Scientist: The target is the protein component of ribonuclease P from Alphaproteobacteria: MPATLTKRAEFLAAARGGRAFSRGFVLQGRRRRAEEPGEGVRVGFTCSKKVGNAVARNRAKRRLREIARAVLPEHGRPGWDYVLIGRAGATGSRDFALMTEELSRALGELHGGAS

The starting nanobody, numbered sequentially rather than by an antibody scheme, is: EVQLLESGGGEVQPGGSLRLSCAASGFTVSDAFMSWYRQAPGKQREWVSVIMLEDMTYYAESVKGRFTISRDNAKNTLYLQMSSLRAEDTAVYYCTSDFSESGAYGPGKKYWGQGTLVTVKP

Computed backbone of the complex, before any changes:
Amino acid sequence: MPATLTKRAEFLAAARGGRAFSRGFVLQGRRRRAEEPGEGVRVGFTCSKKVGNAVARNRAKRRLREIARAVLPEHGRPGWDYVLIGRAGATGSRDFALMTEELSRALGELHGGAS
Amino acid sequence: EVQLLESGGGEVQPGGSLRLSCAASGFTVSDAFMSWYRQAPGKQREWVSVIMLEDMTYYAESVKGRFTISRDNAKNTLYLQMSSLRAEDTAVYYCTSDFSESGAYGPGKKYWGQGTLVTVKP
Repeated sequence: MPATLTKRAEFLAAARGGRAFSRGFVLQGRRRRAEEPGEGVRVGFTCSKKVGNAVARNRAKRRLREIARAVLPEHGRPGWDYVLIGRAGATGSRDFALMTEELSRALGELHGGAS
Repeated sequence: EVQLLESGGGEVQPGGSLRLSCAASGFTVSDAFMSWYRQAPGKQREWVSVIMLEDMTYYAESVKGRFTISRDNAKNTLYLQMSSLRAEDTAVYYCTSDFSESGAYGPGKKYWGQGTLVTVKP
């Protein structure tokens, strides 16, 4: 199970990394430097206020958390930090199986392209 | 063709203000993650700020509270409002964009502007 990012600095570092865009979310990823603490795959979840009120944002983050649990054990790379960004009008309502496929594809795109 | 054209750099005294502009063409700034980077003479390029989808923003600690990133979607332009400038802010400032060329979905591709020089006189 991937560890969850909790520190603002970790989200900041991921925002400087590579990206893959999907209908249900945006995926960010960056490789940790060798001297950085932390092991394995780590993942963070964020949404803007434009996703909706606190209930809507919590629903979106919960759905992103669930697709991460389903996909990252197989498709995530050890030594990498990922962030899933919720999208207004999509993350809270899009078909869950589609979002799971989208995350698998987004990880392939993130890791297969020059970043 | 994607272009990012920075302007607004110049000389300013400590404590002064400048606004940098980055005119974008070939894509829509509201569909992209837009960032500012800077590179001081003899130093590595460093990240300054990002504005992401739905106007989520982050700032480097060294500029937080002094710089404001924003964009004007009607003009397709990114801004960096800089205030309380210090000598250590002297650098070439670069605009960047990261967006999917395949419409709203797909891998991001990053583009860089040519840079605009900001000099804070001692």

Where does it sit?

Colleague: Over a set of target strands and a neighboring helix. Binder Phe33 in CDR1 rests on the target's Arg19, Phe21, Val26 and Ile85. CDR2 reaches from the target's Arg8 and Leu12 to its Ser48, while CDR3 pairs with the target backbone at Arg19 and Phe21. These structures and all effects on binding are computed, with nothing measured.

Scientist: What does the mutant with M56H and P107K do?

Colleague: Its predicted affinity is lower, so the start remains the working design. Binder Met56 lies against target Thr46, Cys47 and Ser48; histidine gives up Thr46 but hydrogen-bonds to the Ser48 backbone. Lys107 keeps proline's contact with target Glu109 and bonds to the target's Gly113 backbone. Added hydrogen bonds are evidently not enough.

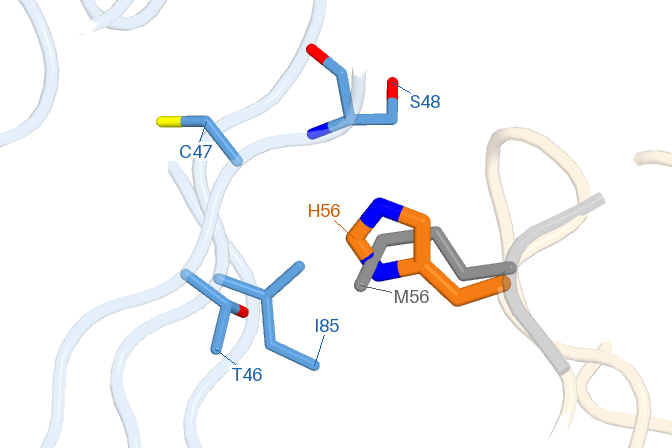
M56H, with the old side chain gray, the new one orange, and target Thr46, Cys47, Ser48 and Ile85 blue. Only one of the repeated predictions is pictured each time, with dashes for its possible hydrogen bonds; the text counts only contacts that most of the models share.

Scientist: And F33L with K110E?

Colleague: That is predicted to weaken binding greatly, and no reliable pose emerges. Binder Lys110 has no steady target contact, whereas Phe33 sits centrally on the strands. Losing its ring is the likelier cause, though the charge reversal may contribute.

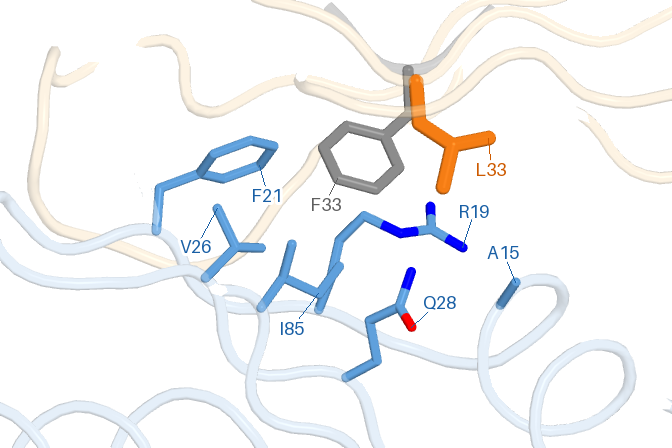
F33L beside target Arg19, Phe21, Val26 and Ile85.

Scientist: What about E54Y, Y59I and G108M?

Colleague: Predicted affinity is far lower, and the nanobody's placement is uncertain. In the working design, Glu54 hydrogen-bonds to target Ser48 and Ala88, Tyr59 grazes target Leu12, and Gly108 pairs backbones with target Arg19. Any of the mutations could be responsible.

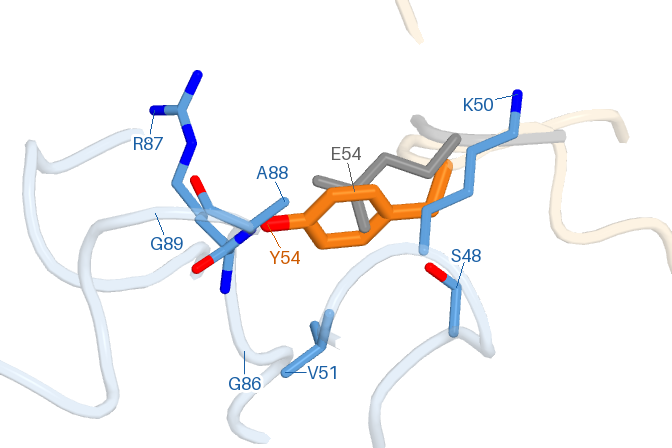
E54Y overlaid on the working design's pose, near target Ser48, Lys50 and Ala88.

Scientist: How do D31L, F33M and Y58W fare?

Colleague: They are predicted to weaken binding sharply, leaving no dependable structure. Binder Asp31 only brushes target Phe21, but Phe33 covers the strands and Tyr58 lies along target Arg8, Leu12 and Ala15. A flexible methionine and a bulkier tryptophan may fit those surfaces poorly.

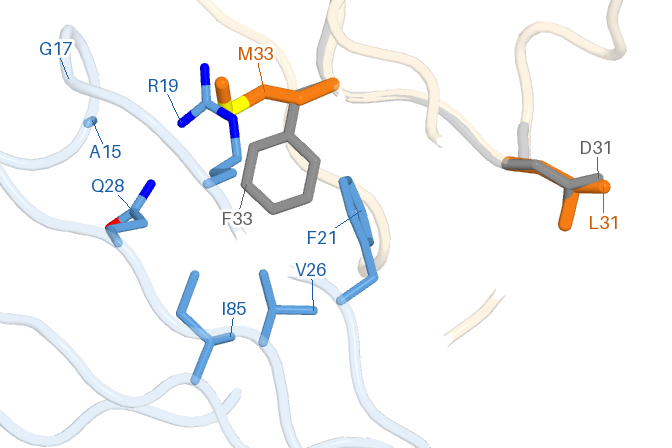
F33M and D31L overlaid on the working design's pose, near target Arg19, Phe21 and Val26.

Scientist: And D31L paired with L53E?

Colleague: Predicted affinity is much lower, with the pose unresolved. Leu53 in CDR2 lightly touches target Phe21, Val26 and Arg87. Despite that arginine, a carboxylate may be costly beside the nonpolar residues, though D31L could share the blame.

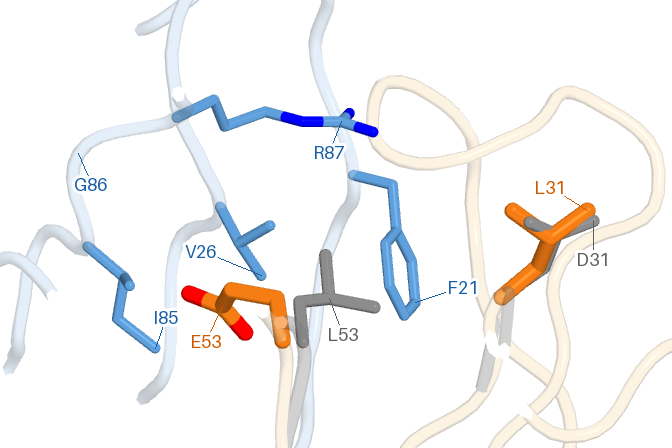
L53E and D31L overlaid on the working design's pose, near target Phe21, Val26 and Arg87.

Scientist: What comes of L53T and G108R?

Colleague: A large drop in predicted affinity, again without a trustworthy pose. Threonine offers less nonpolar surface at binder position 53, and arginine adds bulk and positive charge where Gly108 meets target Arg19. Either could plausibly disturb the fit.

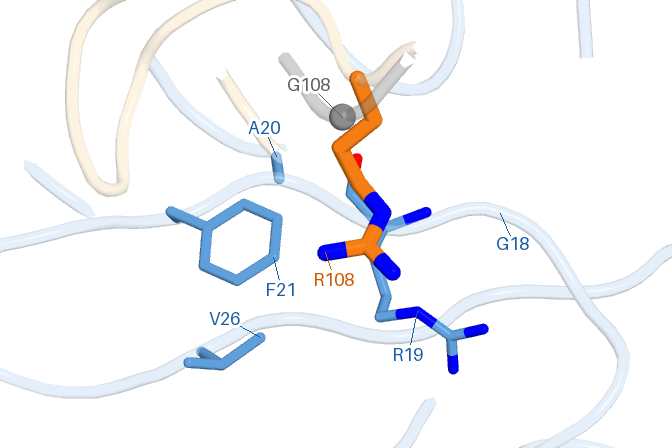
G108R overlaid on the working design's pose, near target Arg19, Ala20 and Phe21.

Scientist: What about Y58H with P107K?

Colleague: Predicted affinity is higher, and this mutant becomes the working design. Of tyrosine's target partners, Arg8, Leu12 and Ala15, His58 keeps only Leu12. Lys107 merely skims target Glu109 and nearby residues, where proline sits snugly. Elsewhere, binder Glu54 gains contact with target Arg87 and Ala88. The looser contacts at the mutated positions don't explain the gain.

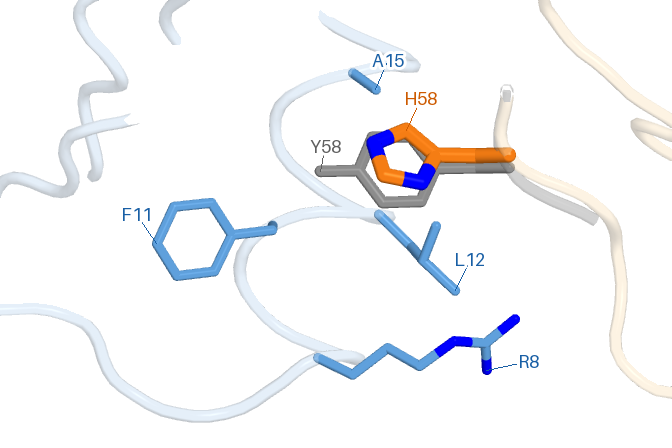
Y58H beside target Arg8, Phe11, Leu12 and Ala15.

Scientist: And A104Q with G106T, in CDR3?

Colleague: They are predicted to weaken binding severely, and the complex cannot be modelled with confidence. Binder Ala104 sits lightly against target Phe21, Ser22, Arg23 and Arg87, while Gly106 pairs backbones with that Phe21. Larger side chains might distort this stretch of loop.

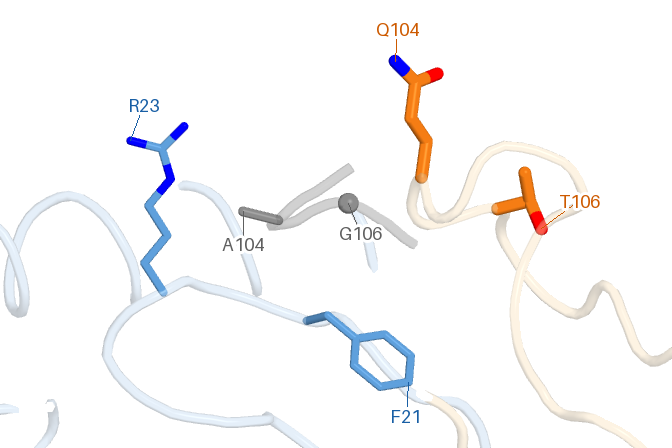
G106T and A104Q overlaid on the working design's pose, near target Phe21 and Arg23.

Scientist: How about E54Y, K107R and G108T?

Colleague: Predicted affinity is lower. Tyr54 stays against target Lys50 but lacks glutamate's hydrogen bond to target Ser48, and binder Asp55 loses its salt bridge to that lysine. Arg107 settles on target Glu109. Thr108 touches target Arg19 and Phe21 but forfeits glycine's backbone bond. The new packing seemingly fails to repay the lost polar interactions.

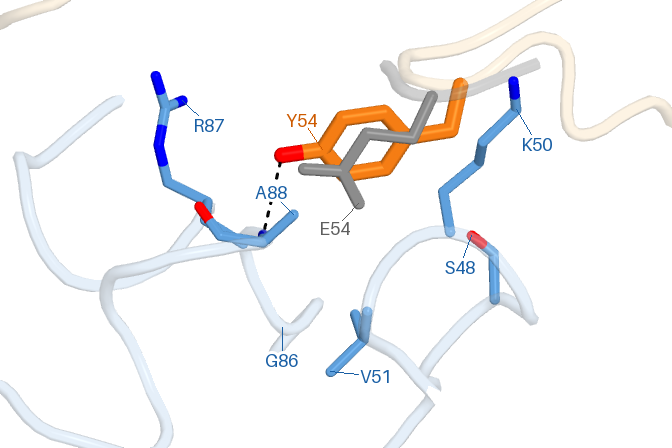
E54Y beside target Ser48, Lys50, Arg87 and Ala88.

Scientist: What do Y59S, F99D and S100G do?

Colleague: Predicted affinity is far lower, with no clear placement. In the working design, Tyr59's backbone bonds to target Arg8, Phe99 grazes target Phe21, and Ser100 rests on it. Removing two aromatic rings and adding a glycine may loosen the binder's loops.

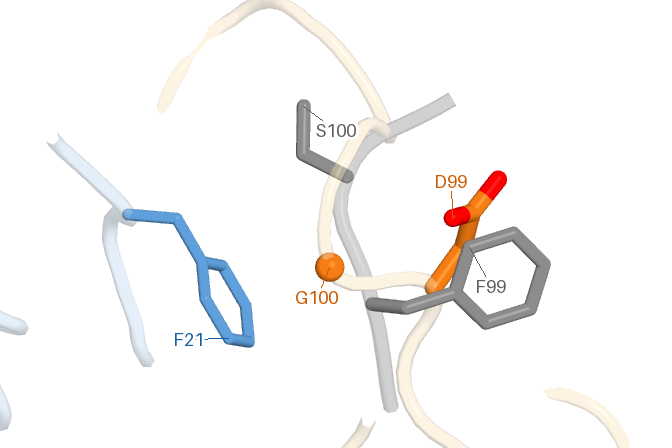
S100G and F99D overlaid on the working design's pose, near target Phe21.

Scientist: And L53F, S100P and Y105S?

Colleague: These are predicted to strengthen binding, and all three join the working design. Phe53 extends leucine's contact with target Phe21 to target Val26 and Arg87. Pro100 stays on Phe21, as serine does, and may stiffen CDR3. Ser105 gives up tyrosine's packing against target Ser22 and Arg105, and binder Glu54 loses its bond to target Ser48. Broader packing or a firmer loop may outweigh those losses, but no single mutation can be credited.

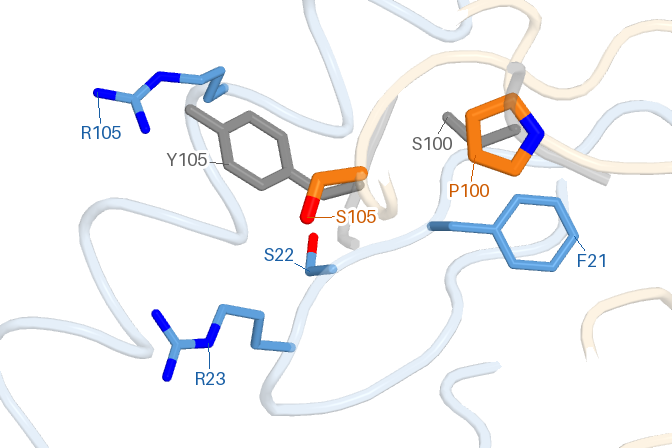
Y105S and S100P beside target Phe21, Ser22, Arg23 and Arg105.

Scientist: What happens with V50D and G106F?

Colleague: Predicted affinity is much lower. Phe106 keeps the backbone bond to target Phe21 and adds packing that reaches target Glu102, Arg105 and Glu109. However, binder Phe33 comes away from target Phe21, Val26 and Ile85, suggesting the bulk shifts the central contact. Asp50 may also be costly, bringing a charge near target Ala15 where valine brushes target Arg19.

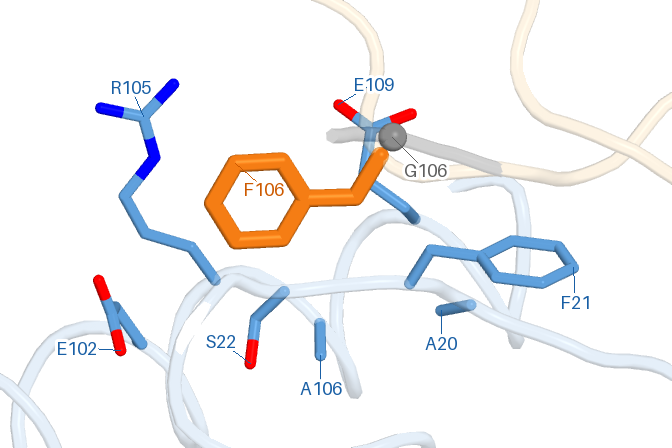
G106F beside target Phe21, Ser22, Arg105 and Glu109.

Scientist: And D98I with K107N?

Colleague: The pair is predicted to weaken binding greatly, and the nanobody adopts a different pose. Asp98's salt bridge to target Arg19 and Lys107's contact with target Glu109 disappear. Instead, Ile98 meets target Arg33 and Glu35, and Asn107 hydrogen-bonds to that Arg33. The salt bridge probably helps set the binder's orientation.

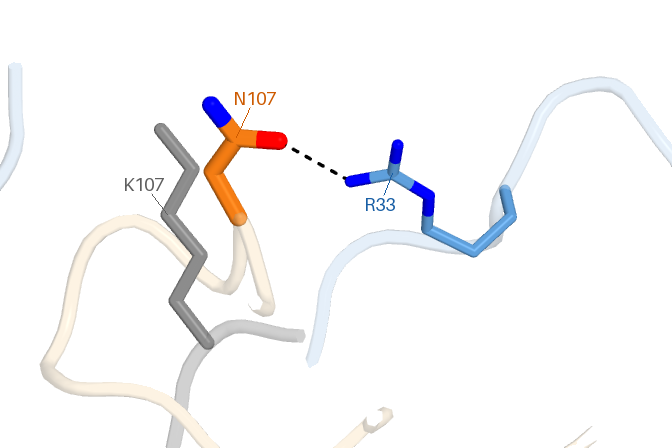
K107N near target Arg33, with the old binder overlaid on the new pose.

Scientist: How about V29F and H58Y?

Colleague: Predicted affinity is higher, so both enter the working design. Where histidine meets only target Leu12, the restored Tyr58 spans the target helix at Arg8, Phe11, Leu12 and Ala15. Binder Met52 and Phe53 gain target Ile85, although Phe53 leaves its earlier partners, and binder Asp55 bonds to target Ser48. Position 29 in CDR1 has no steady target contact either way. Tyrosine is thus the more direct explanation, but Phe29 could act through loop shape.

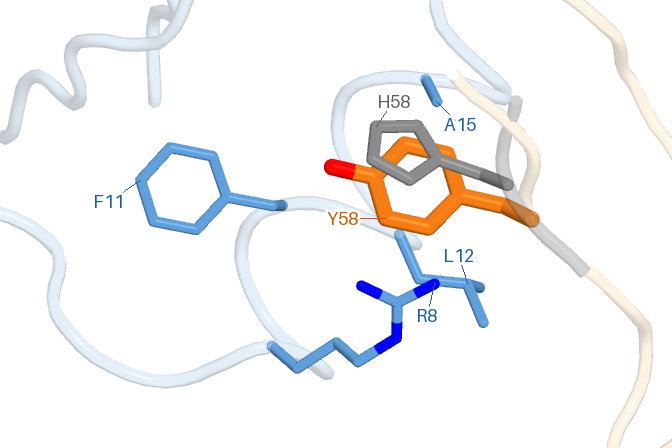
H58Y beside target Arg8, Phe11, Leu12 and Ala15.

Scientist: What of F33Y with Y59P?

Colleague: They are predicted to weaken binding sharply, and the contacts don't show why. Tyr33 keeps phenylalanine's target partners, and binder position 59 stays marginal near target Leu12. Burying a hydroxyl or straining the backbone with proline are both possible costs.

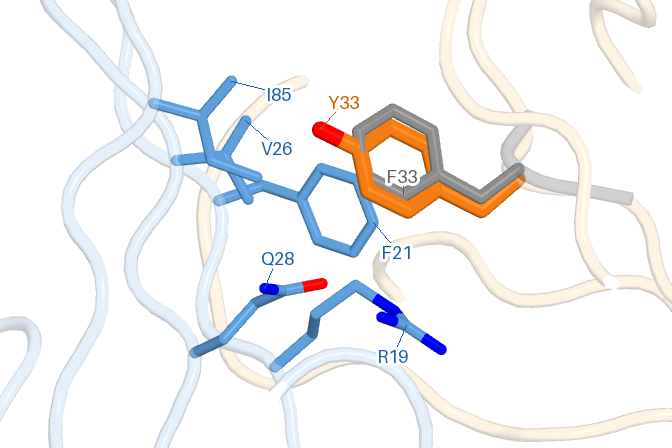
F33Y beside target Arg19, Phe21, Val26 and Ile85.

Scientist: And F99M with G108V?

Colleague: This mutant's predicted affinity is lower. Met99 grazes target Phe21 just as phenylalanine does. Val108 presses against target Arg19, Ala20 and Phe21 but loses the backbone bond to Arg19. Threonine does likewise, suggesting that a side chain here obstructs the pairing.

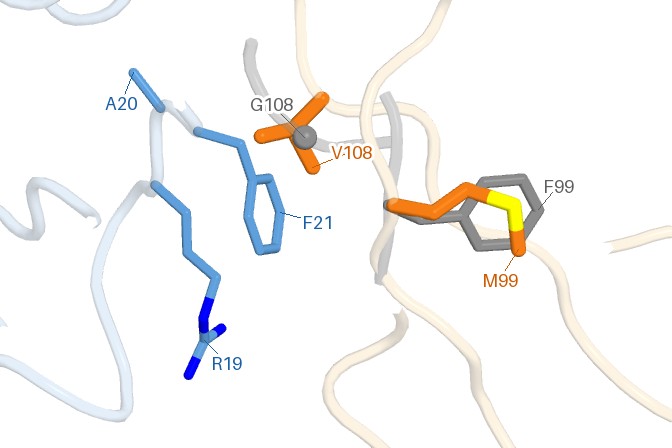
G108V and F99M beside target Arg19, Ala20 and Phe21.

Scientist: What about V50A, Y58D and K107N?

Colleague: Predicted affinity is far lower. Asp58 retains only Leu12 on the target helix, Ala50 loses valine's light touch on target Ala15 and Arg19, and Asn107 stays on target Glu109. Binder Phe33, Met52 and Asp55 also lose contacts. Since histidine at 58 is tolerated with just Leu12, reduced helix coverage is probably not the whole cause; the charge or the other mutations may matter.

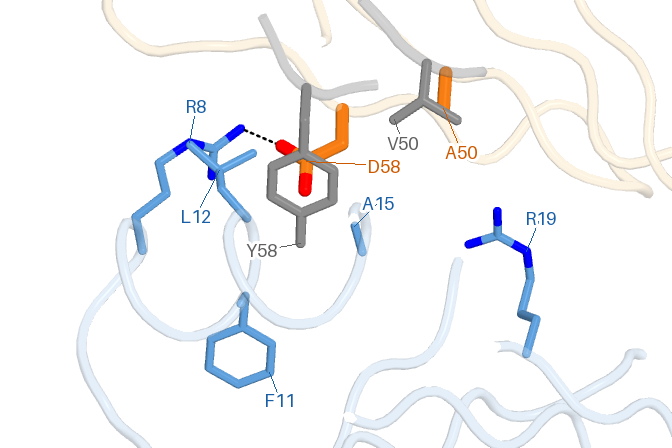
Y58D and V50A beside target Arg8, Phe11, Leu12, Ala15 and Arg19.

Scientist: Which design ranks highest overall?

Colleague: The one carrying V29F, L53F, S100P, Y105S and P107K, with tyrosine back at 58. Its predicted affinity is far higher than the start's, and its interface is modelled with confidence: EVQLLESGGGEVQPGGSLRLSCAASGFTFSDAFMSWYRQAPGKQREWVSVIMFEDMTYYAESVKGRFTISRDNAKNTLYLQMSSLRAEDTAVYYCTSDFPESGASGKGKKYWGQGTLVTVKP

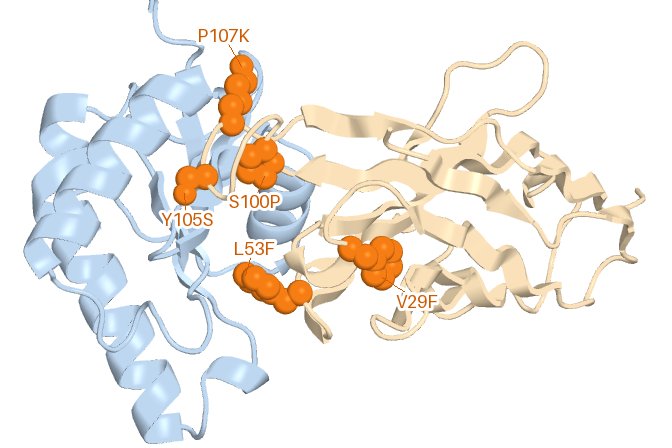
The whole final complex, with the target pale blue, the binder pale orange, and side chains that differ from the start as orange spheres.

Scientist: So what does this target want from a binder?

Colleague: The predictions favor a nonpolar center: binder Phe33 on target Arg19, Phe21, Val26 and Ile85, with binder Met52, Phe53 and Met56 gathered around that isoleucine. They favor aromatic cover for the target helix, from Tyr58 and framework Trp47. In CDR3, they favor an acidic Asp98 opposite target Arg19, a compact Pro100 on target Phe21, and glycines at 106 and 108 for backbone pairing.

They disfavor mutants that replace Phe33 or Asp98, add side chains at those glycines, or put acidic residues at binder positions 50, 53 or 58. Because every mutant combines mutations, each preference is an inference. Extra contacts at the edge do not appear to make up for a disturbed center or lost backbone pairing.